User: The target is a DUF2187 domain-containing protein from Cytobacillus: MAIVKGDIIYSNSMRMKGKVIKVKPNEGTALIEFILSQNKEMMLRTTQLRILLLNDLVKVDKKRKRL

The starting antibody Fv, numbered sequentially along each chain, is: VH: QVQLPESGPRLVKPSETLSLTCSVSGESINNPRYGWTWIRQHPGKGLEWIGNIYYSGITEYSPSLKTRLTISIDTSKNQFYLRLNSATAADTAVYYCARSSYFQDPSGNGGFAMDVWGQGTTVTVSS VL: DIVMTQSPLSLPVTPGEPASISCRSSQSLDLFGKSTNLDWYLQKPGQSPQLLIYLVSNRASGVPDRFSGSGSGTYFTLKISRVEAEDVGVYYCMQSLQLPDTFGQGTKVEIK

Modelled complex:
Amino acid sequence: MAIVKGDIIYSNSMRMKGKVIKVKPNEGTALIEFILSQNKEMMLRTTQLRILLLNDLVKVDKKRKRL
Amino acid sequence: QVQLPESGPRLVKPSETLSLTCSVSGESINNPRYGWTWIRQHPGKGLEWIGNIYYSGITEYSPSLKTRLTISIDTSKNQFYLRLNSATAADTAVYYCARSSYFQDPSGNGGFAMDVWGQGTTVTVSS
Amino acid sequence: DIVMTQSPLSLPVTPGEPASISCRSSQSLDLFGKSTNLDWYLQKPGQSPQLLIYLVSNRASGVPDRFSGSGSGTYFTLKISRVEAEDVGVYYCMQSLQLPDTFGQGTKVEIK
């Protein structure tokens, strides 16, 4: 399945799920957002943006648990 | 005042494991705004990033070290650790730990940067 | 890996004069039409590195306003508007957009 903006993916190298922000198909890469911490009481959400190879990513089925 | 002293053996024999501890004082390591980073500096050379561990327990490792590398955290001791297996002379360096704080710019873009550093500890890998 | 290339590698300066250090990335650091994940560190003689600039252009707490960062895409600059003797040391740029995080090779600033 083609990976597109907005998809939830699993990164084999990061061993975690992330959200596709942008795909660069000519480069074979995507920009992925990872949530690194979230604390509702402190209203805090920290993220890290990473450029990863498309072949490192597996698209997560919508029927599975969200992020 | 936040301080990050590094500790561990200064001499490591080849093929043995390089193990370092970063002790965090002046604040709790258990803070969702922070990540914890190891960096090294080879003799007479520049800085090399080793890896991160975040509040969630998520780790990021330098791909060149990943097969030998473990970074872990113990919130009850307020410490995080570097373990590098199968040491060689190429691992001789000054090792730093650092606090990576989450920052946002006025546009709302976010990222981590290392705003507190330990004093560094020299590790020599030699017969 | 994204290679970070600094220029110059050695920068002799006269106190009171401006100084400029460039950092070029082998791939663009642009996200959403803005460059990000580019930081500057200073390692003074005999000391640990310290953060100067985060996210291209933002000064870290306690950093004097004579330091400024700018740039986009693959080209970034750290400027010191009026060099002081305490500004000597090795300056490093760093990107944290693509694993591994990578530093430039350093620019040694020293009084001539």

Advisor: Every structure and binding effect here comes from computation rather than experiment.

User: What is the predicted net effect of Y to E at position H:54 with L to Y at position L:99?

Advisor: A large loss. Of the antibody's heavy (H:) and light (L:) chain residues, H:Y54 in CDR-H2 originally rests against L36 and L:L99 in CDR-L3 against R50; unprefixed residues are the target's. The variant has no reliable pose, but charge beside leucine or added bulk could be responsible.

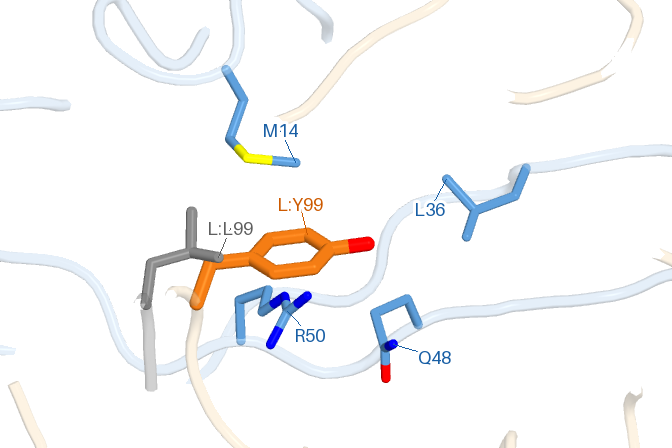
L to Y at position L:99, overlaid on the earlier pose near L36 and R50, with the old side chain gray, the new orange and target residues blue. In every panel, a dashed line is a polar contact in that particular model; only those that persist from model to model count as bonds in the text.

User: What do R to Y at position H:33 and L to R at position L:31 do to the modelled complex?

Advisor: They weaken it greatly, leaving its geometry uncertain. These CDR1 residues normally touch leucines: H:R33 meets L44, and L:L31 meets the target's L31 and L49. Arginine may suit that greasy patch poorly.

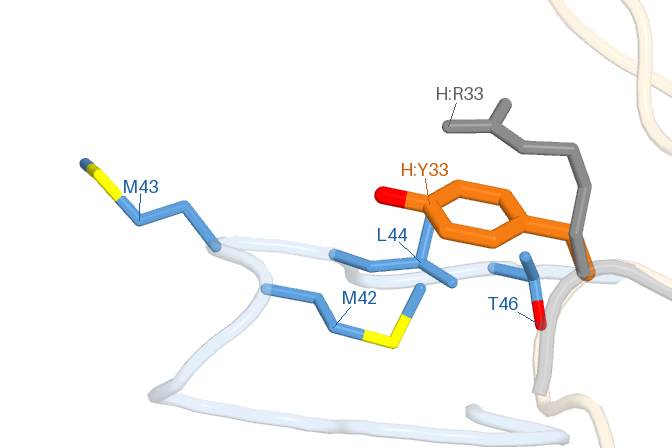
R to Y at position H:33, overlaid on the earlier pose near M42 and L44.

User: True or false: Y to M at position H:102 with L to M at position L:97 barely changes predicted binding.

Advisor: False; it deteriorates. H:Y102 in CDR-H3 ordinarily contacts T46, while L:L97 lies against L49 and I51, with a backbone hydrogen bond to I51. Flexible methionines may fit less snugly, though their placement is unclear.

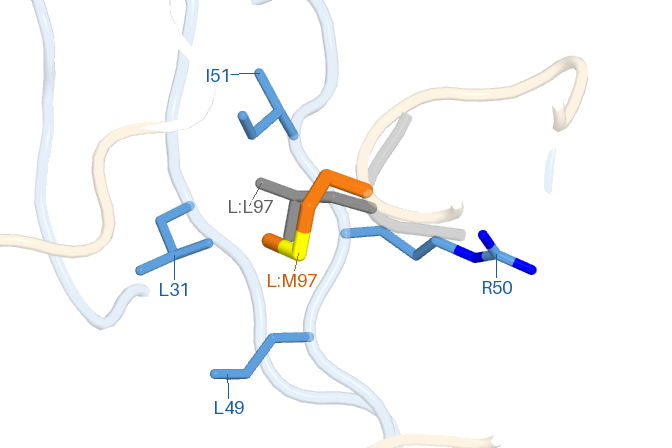
L to M at position L:97, near L49 and I51.

User: Do Y to T at position H:102 and L to Y at position L:99 affect predicted binding at all?

Advisor: Yes, they weaken it sharply, and no dependable pose emerges. Threonine offers T46 less surface, and tyrosine may crowd R50. Both steps with L:Y99 fare badly, but neither isolates it.

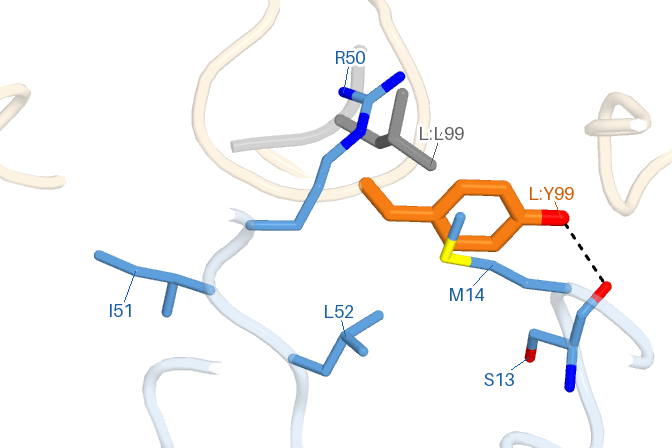
L to Y at position L:99, near M14 and R50.

User: What is the expected net effect of Y to K at position H:54 alone?

Advisor: A large loss, with no trustworthy pose. This swap suffices on its own, suggesting that a flexible, charged chain cannot replace the ring against L36.

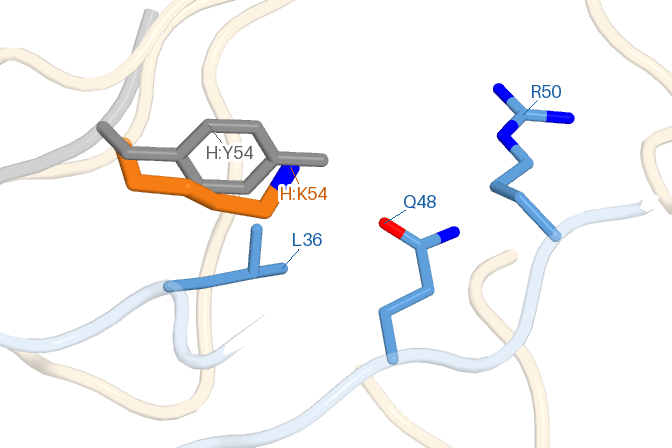
Y to K at position H:54, near L36 and R50.

User: What do P to V at position H:32 and F to D at position H:112 do to predicted strength?

Advisor: They reduce it greatly. In the running best, H:P32 nestles against N39, M42 and L44, its backbone hydrogen-bonding to S37, and H:F112 covers L36 and T46. The new arrangement is unresolved; a looser CDR-H1 or buried charge could explain the loss.

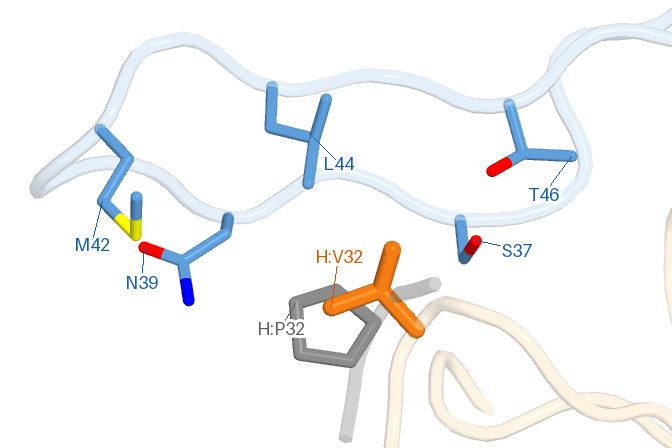
P to V at position H:32, near S37, M42 and L44.

User: True or false: P to Y at position H:32 with Y to L at position H:55 barely changes modelled binding.

Advisor: False; it deteriorates severely. Proline's rigidity goes again, along with the H:Y55 ring beside S37. Without a credible pose, either could matter.

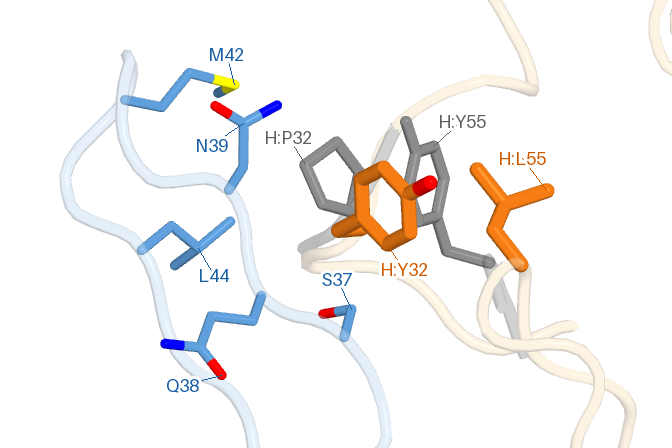
P to Y at position H:32 and Y to L at position H:55, overlaid on the earlier pose near S37 and N39.

User: Do Y to A at position H:102 and N to P at position L:37 alter predicted binding?

Advisor: Yes, they weaken it. The pose is uncertain, but alanine removes the ring facing T46, and proline lacks the amide with which L:N37 hydrogen-bonds to Q48.

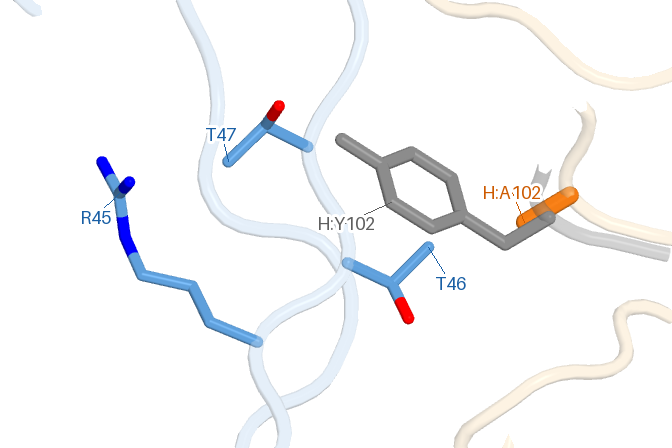
Y to A at position H:102, near T46 and T47.

User: What is the computed net effect of Y to L at position H:54 with F to Y at position L:32?

Advisor: A large loss, without a convincing pose. Leucine may cover L36 less well than a ring does, or the added hydroxyl may disturb the nonpolar contact of L:F32 with the target's I21 and L31.

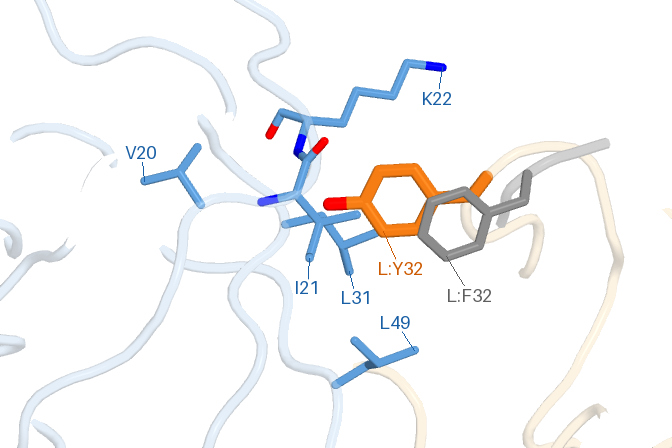
F to Y at position L:32, overlaid on the earlier pose near target I21 and L31.

User: What do Y to F at position H:54 and Y to F at position H:102 do to the modelled complex?

Advisor: They weaken it and leave the pose in doubt. The rings that face L36 and T46 remain, so at least one hydroxyl seems to matter, although the starting contacts don't show why.

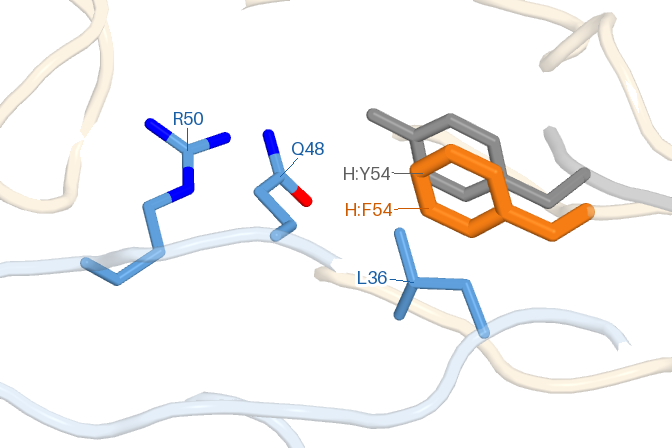
Y to F at position H:54, near L36 and Q48.

User: True or false: G to S at position H:110 with F to Y at position H:112 barely changes predicted binding.

Advisor: False; it improves, making this the running best. In CDR-H3, H:Y112 keeps the packing on L36 and T46 and adds a hydrogen bond to T46. H:S110 grazes T47, where glycine had no steady contact. Q48 trades its bond with L:N37 for one with the L:S96 backbone, and H:Y55 loses its packing on S37. The new hydroxyl bond plausibly helps, but neither swap is isolated.

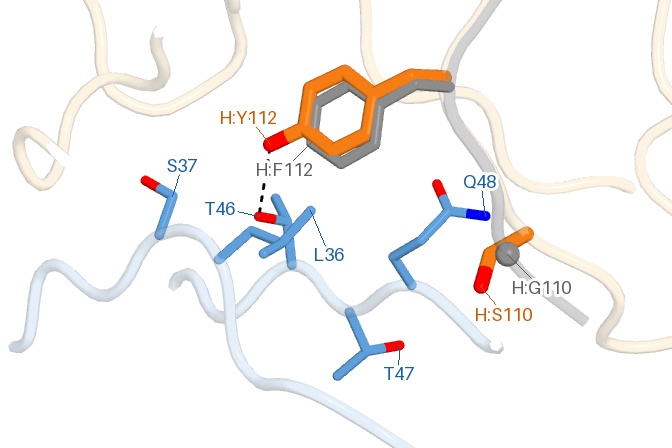
F to Y at position H:112 and G to S at position H:110, near L36, T46 and T47.

User: Do P to V at position H:32 and S to E at position H:56 affect expected binding?

Advisor: Yes, they weaken it greatly, and no clear pose remains. Besides losing the proline, the binder loses the small serine that donates a hydrogen bond to the L36 backbone, a role charged glutamate would struggle to fill.

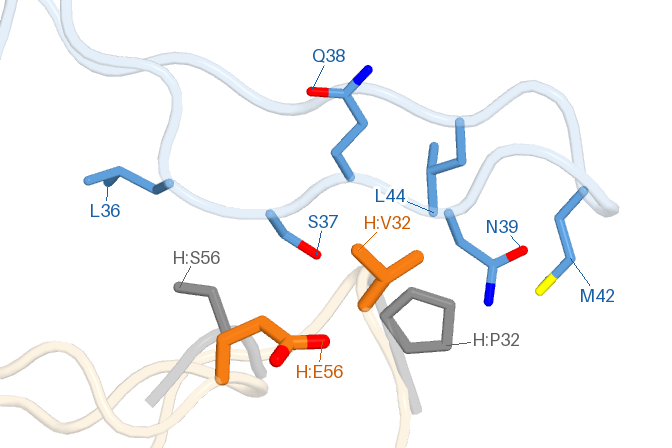
P to V at position H:32 and S to E at position H:56, overlaid on the earlier pose near L36 and S37.

User: What is the predicted net effect of Q to I at position L:98?

Advisor: A gain, so it joins the running best. Both side chains only brush R50 and I51. Elsewhere, H:Y102 gains a hydrogen bond to T47, L:F32 reaches K24, and L:L97 replaces L:L99 against R50. Branched isoleucine may act indirectly by adjusting CDR-L3.

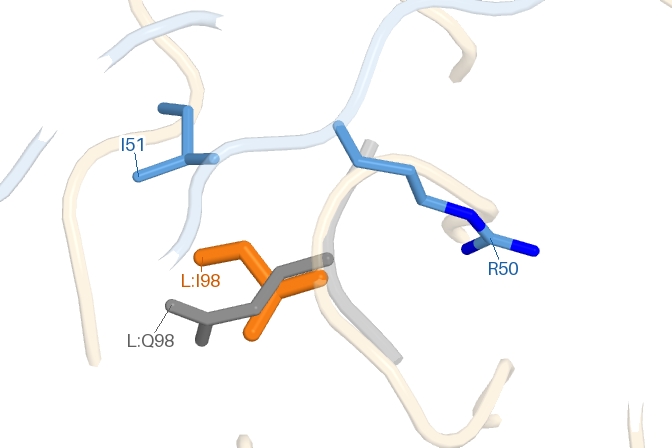
Q to I at position L:98, near R50 and I51.

User: What do Y to H at position H:61 and N to D at position L:37 do to computed strength?

Advisor: They lower it. Neither residue at H:61 steadily touches the target, and L:D37 hydrogen-bonds to Q48, which asparagine now only skims. The contacts don't explain the loss.

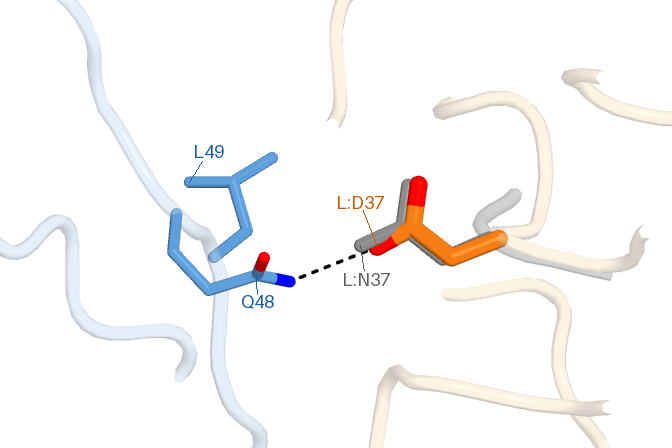
N to D at position L:37, near Q48 and L49.

User: True or false: I to L at position H:58 with D to E at position L:101 barely changes predicted binding.

Advisor: False; it deteriorates sharply. H:L58 keeps M16 but loses L36, while L:E101 preserves the salt bridge to R50. H:Y102 stops packing on T47, though L:I98 gains I51 and L:L99 regains R50. Poorer coverage of L36 is a plausible cause, but the longer acid may contribute.

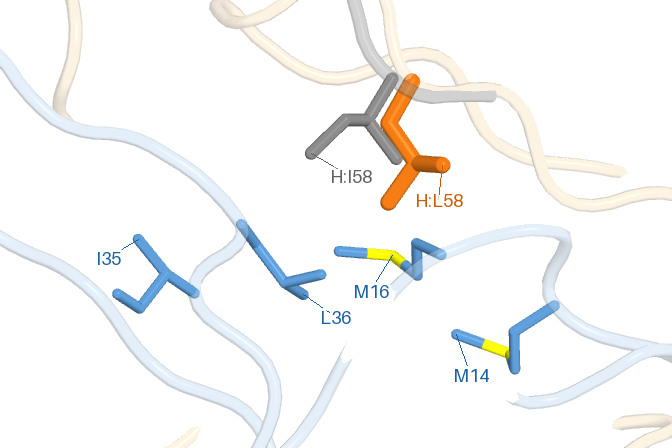
I to L at position H:58, near M16 and L36.

User: Do E to L at position H:60 and M to I at position H:114 alter modelled binding?

Advisor: Yes, they strengthen it, and both enter the running best. H:L60 in CDR-H2 keeps the M14 contact but gives up a salt bridge to R50. Neither residue at H:114 makes steady target contact. L:L99 gains S13, and L:L97 loses L49. Leucine may suit methionine better than an acid does, though H:I114 could help indirectly.

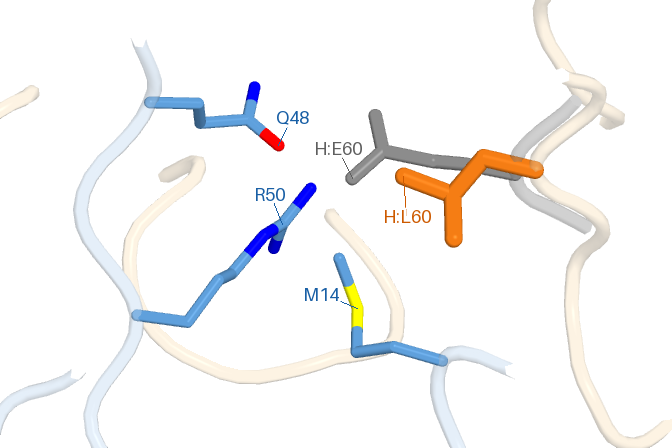
E to L at position H:60, near M14 and R50.

User: Which design is best overall, and what does this target want?

Advisor: The design from that step, with a confidently modelled interface and predicted binding far better than the start: VH: QVQLPESGPRLVKPSETLSLTCSVSGESINNPRYGWTWIRQHPGKGLEWIGNIYYSGITLYSPSLKTRLTISIDTSKNQFYLRLNSATAADTAVYYCARSSYFQDPSGNSGYAIDVWGQGTTVTVSS VL: DIVMTQSPLSLPVTPGEPASISCRSSQSLDLFGKSTNLDWYLQKPGQSPQLLIYLVSNRASGVPDRFSGSGSGTYFTLKISRVEAEDVGVYYCMQSLILPDTFGQGTKVEIK

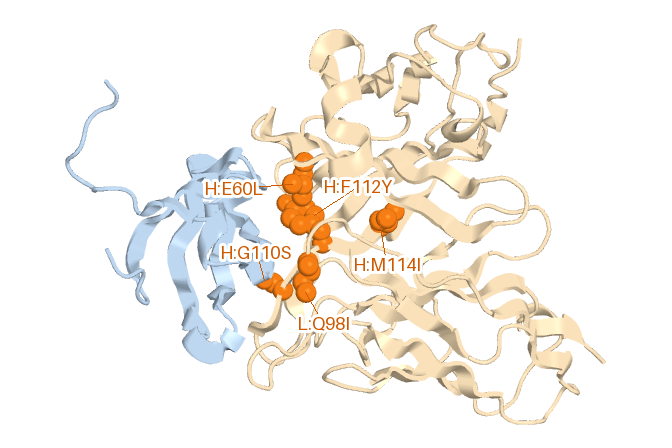
The final complex, with the target pale blue, the binder pale orange and changed side chains as orange spheres.

The predictions favor surrounding L36 with tyrosines at H:54 and H:112, isoleucine at H:58 and a small hydrogen-bond donor at H:56. They favor compact proline at H:32 beside M42 and L44, and tyrosines at H:102 and H:112 offering rings and hydroxyls to T46 and T47. Nonpolar side chains appear to suit H:60, L:31, L:32 and L:97, with isoleucine at L:98. R50 keeps one acidic partner, L:D101; a second appears dispensable.

They argue against charge beside L36, most directly lysine at H:54. On the weaker evidence of paired swaps, also avoid replacing H:P32 or H:Y102, putting tyrosine at L:99, or assuming similar side chains are interchangeable.